Researcher: The target is an HTH hxlR-type domain-containing protein, with this sequence: MKEIQHRSDCPIAYSLDYLGDKWIILILRDLIFTSKSSYGDFLSSGEKIATNILADRLKLLEANGFIKSSVSPEKKNKFIYNLTEKSIDLIPLIVELMIWGSKYDSYPIKEAVKKLEKDKEGTIREIREKLLQRLKSDAPAK

The starting design is an 82-residue minibinder: SLSPAEQERERLEEREYELRLDISWGFDEEEVLADNYIRALEESGGEYAEELLADYRRKLQRVKARIVSLQAQRAEVLRRLQ

Co-folded model of the target and the binder:
Amino acid sequence: MKEIQHRSDCPIAYSLDYLGDKWIILILRDLIFTSKSSYGDFLSSGEKIATNILADRLKLLEANGFIKSSVSPEKKNKFIYNLTEKSIDLIPLIVELMIWGSKYDSYPIKEAVKKLEKDKEGTIREIREKLLQRLKSDAPAK
Amino acid sequence: SLSPAEQERERLEEREYELRLDISWGFDEEEVLADNYIRALEESGGEYAEELLADYRRKLQRVKARIVSLQAQRAEVLRRLQ
């Protein structure tokens, strides 16, 4: 049940078959903008995702090449997750969601949004480089 | 093409991986319940906290029992893979 049936050949429809779920977007947010990397980290997020939903979404993300699990170097029974290059390509989309949401919410403008408004492409480049470097450092030892 | 025995071994290896994952997620949930909810509520106290603590402690026990069950299932799969 991790395989998605696509309804049409429209690229937007294809994207929505994965990204049209708020929990997928929130897990990606955590992986892009925070140091969160484990099931427990995502479970503790303020939106209070249910355990069965989190489990299902992590399985779907991994099965479709958006994330990759590995065993924690500190704990043999703990899995951590990292974005793949496929998902790192989603950073501009997630940034635009943040900017749009910040424009219409009632909260004070966050410093992260101010940085994006000042230099969106530079900020995206920094995030991308950090995540690509993290992905390389998780490669197996020689 | 895989023989019936090779297909069964592949199914058992996939099941073993899924059990490892579920066990790991179980341990993560146990830690969140114990540290982020139960410990925090015990330290802050407050009126009427006893009912919330009872609920969280029941959930914690269910998670612990599920981990034990998953570990037993994994042990059986490993026995069949030998």

How does it sit?

Modeller: All structures and binding effects here are predictions, with no binder made or tested. The first helix forms the interface. Binder Y17 hydrogen-bonds to target S69, while R20, L21 and S24 gather around target F79. Binder W25 nestles among target Y39, A55, L58 and K59 and hydrogen-bonds to Y81. Further along, binder D28, E29 and V32 cover target Y39, G40, L43 and T51, and binder N36 hydrogen-bonds to target S44.

Researcher: Does E31R do anything to binding?

Modeller: Yes, it is predicted to weaken it, so the start remains the working design. Binder E31 only grazes target K75 and K78. Arginine puts a positive charge near K75, and repulsion probably explains the loss.

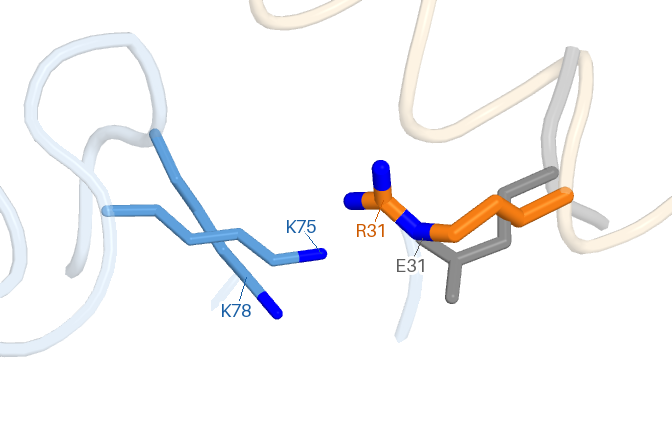
E31R near target K75 and K78, with the old side chain gray, the new one orange and target residues blue. Dashes in these pictures mark polar contacts in a single prediction; the text goes by what most predictions agree on, which may be fewer bonds.

Researcher: Should W25H be considered a downgrade?

Modeller: No, it is a predicted upgrade and becomes the working design. Histidine keeps tryptophan's contact with target Y39 and hydrogen bond to Y81, but gives up A55, L58 and K59. Binder D28 gains a salt bridge to target K78, and binder Y17 a hydrogen bond to the target S69 backbone, though binder S24 loses its bond to target N77. The smaller ring may let the helix settle better.

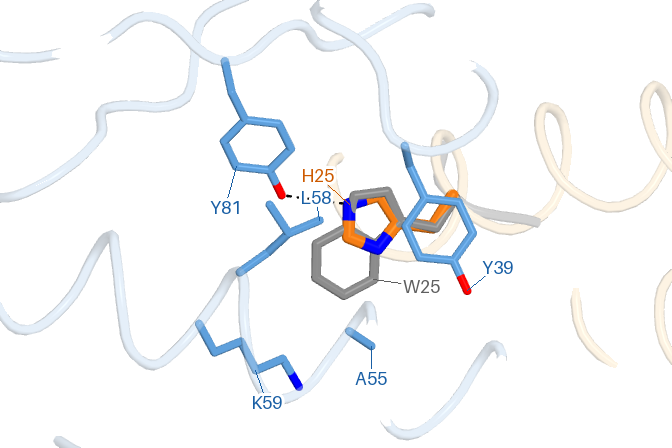
W25H among target Y39, A55, L58, K59 and Y81.

Researcher: What does D28E do?

Modeller: It weakens predicted binding and is dropped. The longer side chain adds hydrogen bonds to target S38 and the Y39 backbone, but the salt bridge with K78 becomes a simple contact. Binder Y17 trades target F79 and the S69 backbone for E62. Those losses may outweigh the gains, which include a salt bridge from binder D22 to target K59.

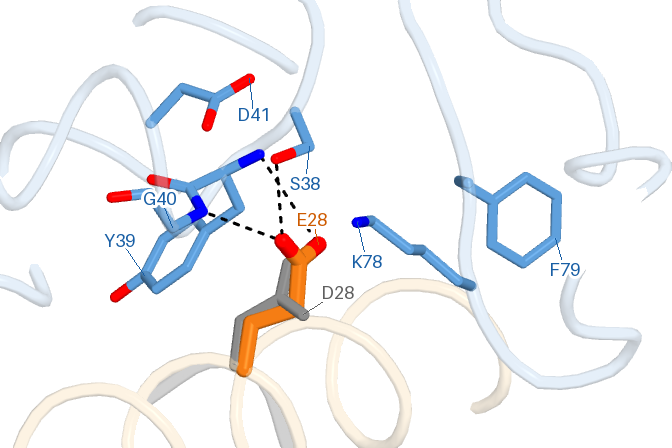
D28E beside target S38, Y39, G40 and K78.

Researcher: Is R20V+D28N+E29Q likely to strengthen binding?

Modeller: No, it probably weakens it greatly, and no reliable complex emerges. The changes shorten binder R20, which lies against target F79, and neutralize two acids, including the partner of target K78. Their separate effects are unknown.

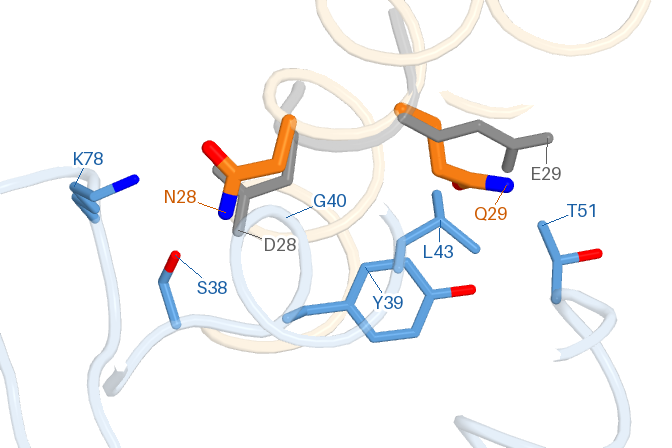
D28N and E29Q, laid onto the earlier design's pose, near target Y39, G40, L43, T51 and K78.

Researcher: Suppose H25Y+D28E+Y56F goes in. What happens?

Modeller: Predicted binding increases, and all three changes enter the working design. Binder Y25 keeps target Y39 and the hydrogen bond to Y81, and also reaches A55 and L58. Binder E28 again bonds to target S38 and rests against K78 without the salt bridge. Position 56, on the binder's second helix, makes no lasting target contact with either ring.

Elsewhere, binder Y17 gains target E62 and binder L21 gains target K59, while hydrogen bonds to target S44 and the backbones of S69 and F79 disappear. Since D28E alone was unfavorable, tyrosine's fuller fit is a tempting explanation, but no variant isolates it.

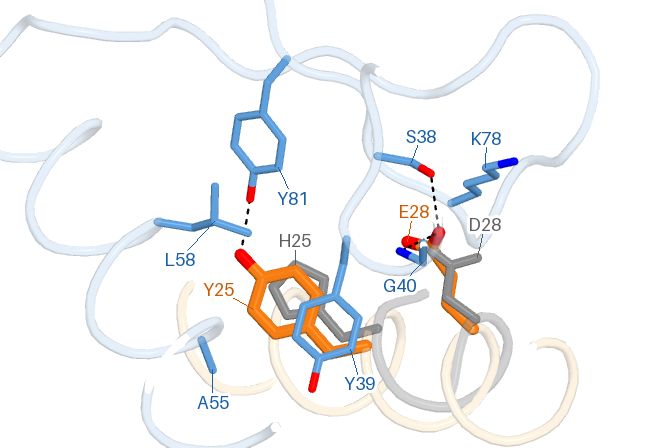
H25Y and D28E with target S38, Y39, G40, A55, L58, K78 and Y81.

Researcher: Is E29I harmful or helpful to the complex?

Modeller: Very harmful in the prediction, which no longer places the binder with confidence. Binder E29 lies against target L43 and T51, so a hydrophobic replacement might seem suitable. Perhaps branched isoleucine cannot copy glutamate's flexible reach, but the contacts don't settle it.

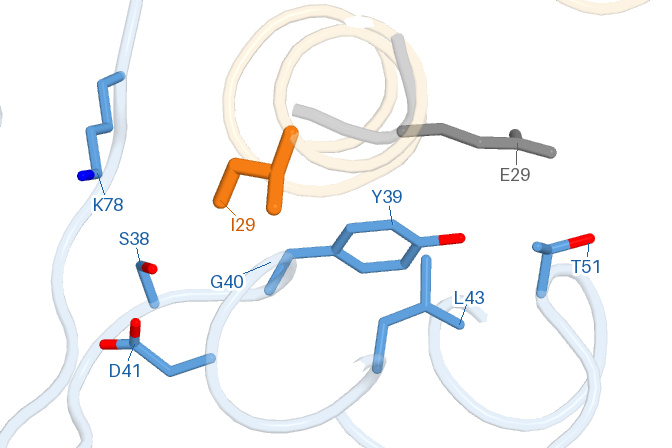
E29I, laid onto the earlier design's pose, near target L43 and T51.

Researcher: Does E14D affect binding at all?

Modeller: Not really, it is predicted to be neutral, and E14 stays. Neither acid at this spot on the binder's first helix holds a steady contact with the target.

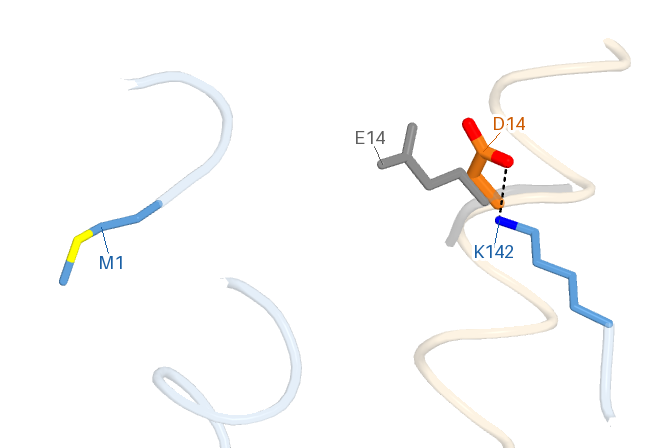
E14D with target M1 and K142.

Researcher: Would Y17R+Y25W+E28D be a step down from the working design?

Modeller: Yes, a steep predicted downgrade. Binder Y17 hydrogen-bonds to target E62 and S69 and leans on F79, whereas arginine holds none of them. Binder W25 recovers its original contacts, D28 lacks glutamate's contacts with target S38 and K78, and binder L21 leaves target K59. Losing the tyrosine anchor at 17 plausibly matters, but the two reversions may contribute too.

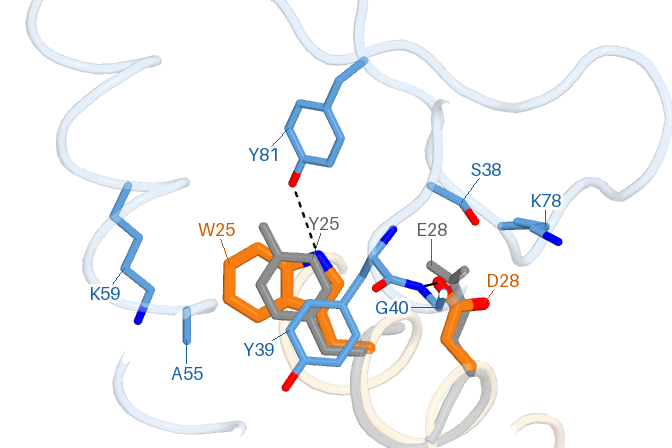
Y25W and E28D with target S38, Y39, G40, A55, K59, K78 and Y81.

Researcher: What does Y17Q+D22K+Y25L do to binding?

Modeller: It weakens predicted binding sharply, leaving no trustworthy pose. Both interface tyrosines go, and leucine cannot hydrogen-bond to target Y81. Binder D22, which forms a salt bridge with target K59, also turns positive. Any of these could contribute.

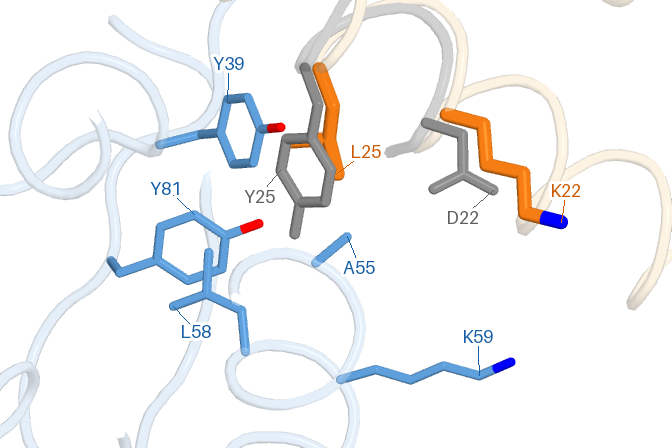
Y25L and D22K with target Y39, A55, L58, K59 and Y81.

Researcher: Is R20F+L21F+S24T likely to give a tighter complex?

Modeller: No, probably a far weaker one, with no dependable binding mode. All three original binder residues touch target F79, and S24 also hydrogen-bonds to the target N77 backbone. Two rings and a branched threonine may crowd that patch.

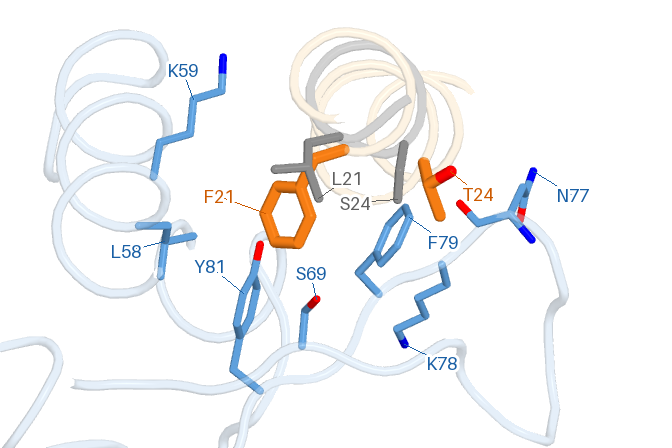
L21F and S24T, laid onto the earlier design's pose, near target K59, N77 and F79.

Researcher: What happens with L21F+E28R+E29Y?

Modeller: Predicted binding decreases drastically, and the binder's placement becomes uncertain. Arginine replaces the acid beside target K78, which could cause repulsion. Rings replace binder L21, against target K59 and F79, and binder E29, against target L43 and T51, so crowding is also possible.

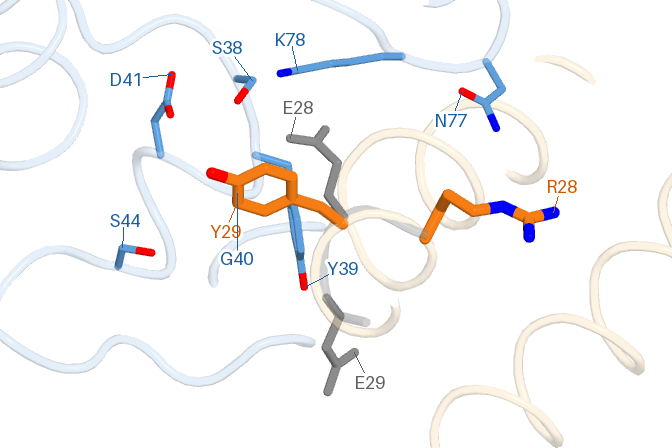
E28R and E29Y, laid onto the earlier design's pose, near target S38, Y39, G40 and K78.

Researcher: Does L21K+Y25W+E29F help or harm?

Modeller: It is predicted to do great harm, with no convincing complex. Lysine at binder position 21 would sit near target K59, the ring at 25 grows, and E29 again gives way to an uncharged side chain. That echoes E29I, although this variant cannot separate the causes.

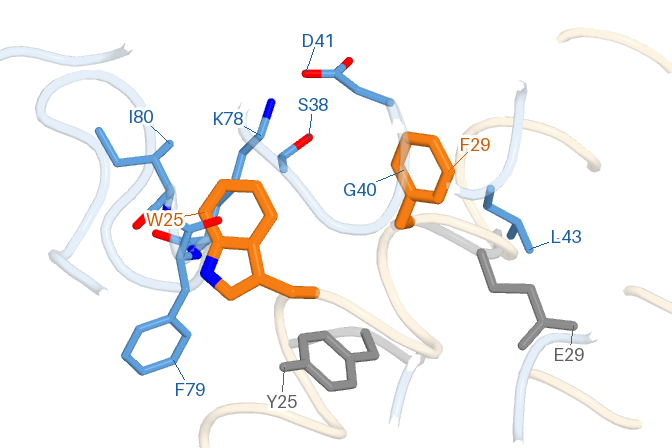
Y25W and E29F, laid onto the earlier design's pose, near target G40, L43, K78 and F79.

Researcher: Does E14K+Y25A+F27I make any difference?

Modeller: Yes, predicted binding weakens. Binder A25 keeps target Y39 but loses A55, L58 and the hydrogen bond to Y81. Binder F27 rests against target N77, which isoleucine only brushes, and position 14 still has no steady partner. Binder Y17 and L21 release target E62 and K59, respectively. New hydrogen bonds to the target backbone apparently don't make up for the lost packing.

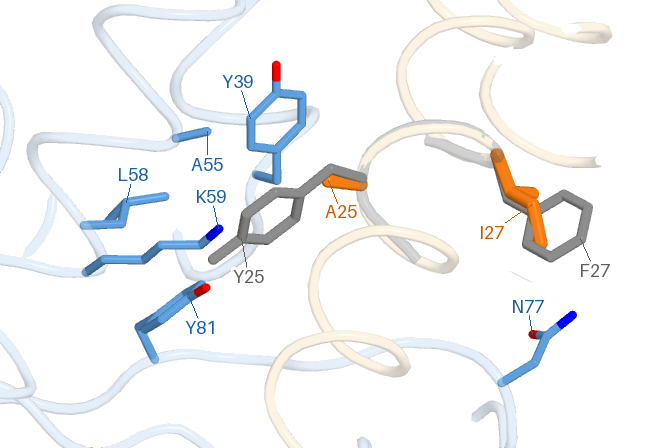
Y25A and F27I with target Y39, A55, L58, N77 and Y81.

Researcher: Is E18R+D22G+E28F a downgrade?

Modeller: Yes, a severe one in the prediction, which finds no credible docking. Binder E18, at the fringe of target K59, turns positive, and D22's salt bridge to that lysine is removed. Phenylalanine at 28 also lacks the acid group that reaches target S38. Lost charge complementarity is a plausible shared cause.

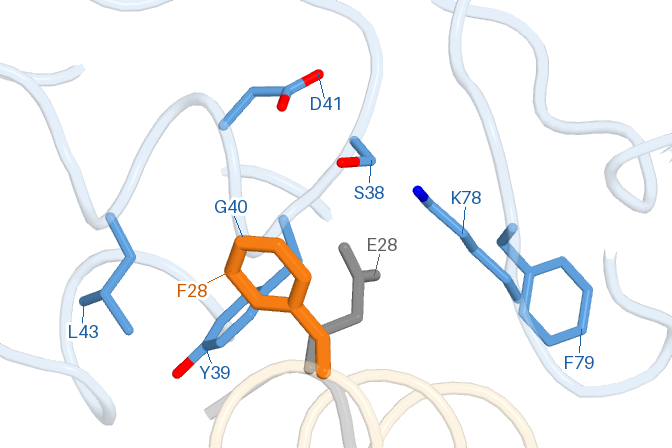
E28F, laid onto the earlier design's pose, near target S38, Y39, G40 and K78.

Researcher: What does D22W do?

Modeller: It greatly weakens predicted binding. The salt bridge to target K59 disappears, and tryptophan finds no lasting contact in return. Binder L21 also loses target K59, and binder Y17 loses target E62. This single change suggests that the acid helps hold its whole neighborhood in place.

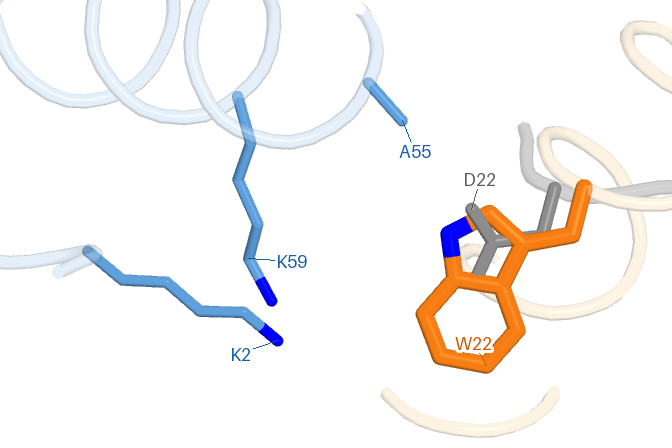
D22W with target K2, A55 and K59.

Researcher: Is S44T on the binder likely to strengthen binding?

Modeller: No, it is probably neutral, and serine stays. Neither side chain steadily touches the target, so the extra methyl group has little to act on.

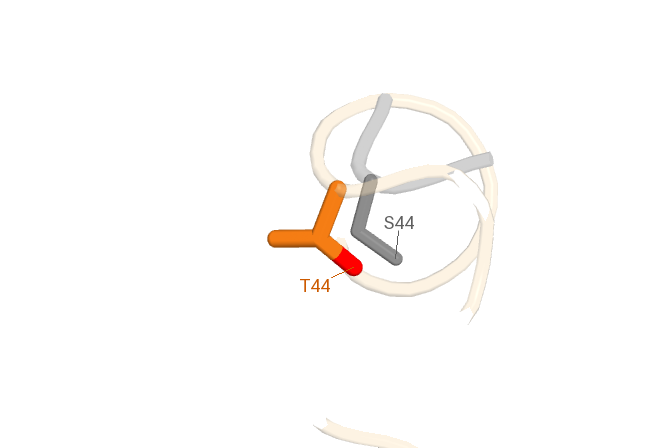
Binder S44T, with no target residue close enough to be drawn.

Researcher: Which design is best overall?

Modeller: The one differing from the start by W25Y+D28E+Y56F. It is predicted to bind far better, with a confidently modelled interface. Its sequence is: SLSPAEQERERLEEREYELRLDISYGFEEEEVLADNYIRALEESGGEYAEELLADFRRKLQRVKARIVSLQAQRAEVLRRLQ

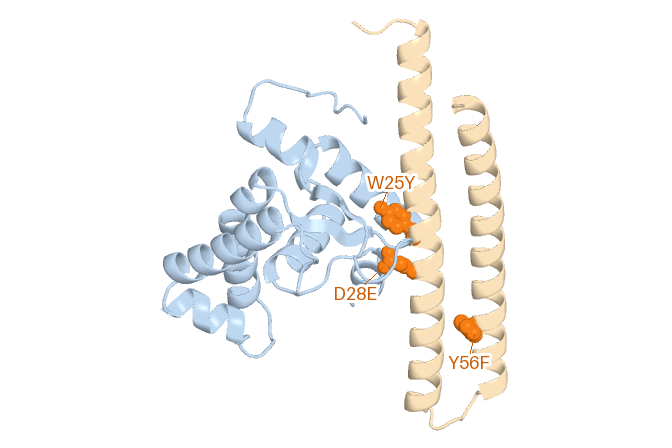
The final complex, target pale blue and binder pale orange, with side chains that differ from the start as orange spheres.

Researcher: What does this target want from a binder?

Modeller: The predictions favor one helix with a mid-sized polar ring at position 25, bonding to target Y81. Histidine beats tryptophan, and the best design uses tyrosine, which reaches target A55 and L58 as well as Y39. They also favor keeping binder Y17 against target E62 and S69, R20, L21 and S24 around target F79, F27 by target N77, and V32 over target G40 and L43, though none of these is varied alone.

Acids suit the target's lysines: binder D22 pairs with K59, E31 pairs with K75, and an acid at 28 sits by K78, its preferred length apparently depending on the accompanying changes. Binder E29 is best kept against target L43 and T51. The predictions disfavor positive charge near those lysines and hydrophobic replacements at 22 or 29, while conservative changes at binder positions 14 and 44 offer little.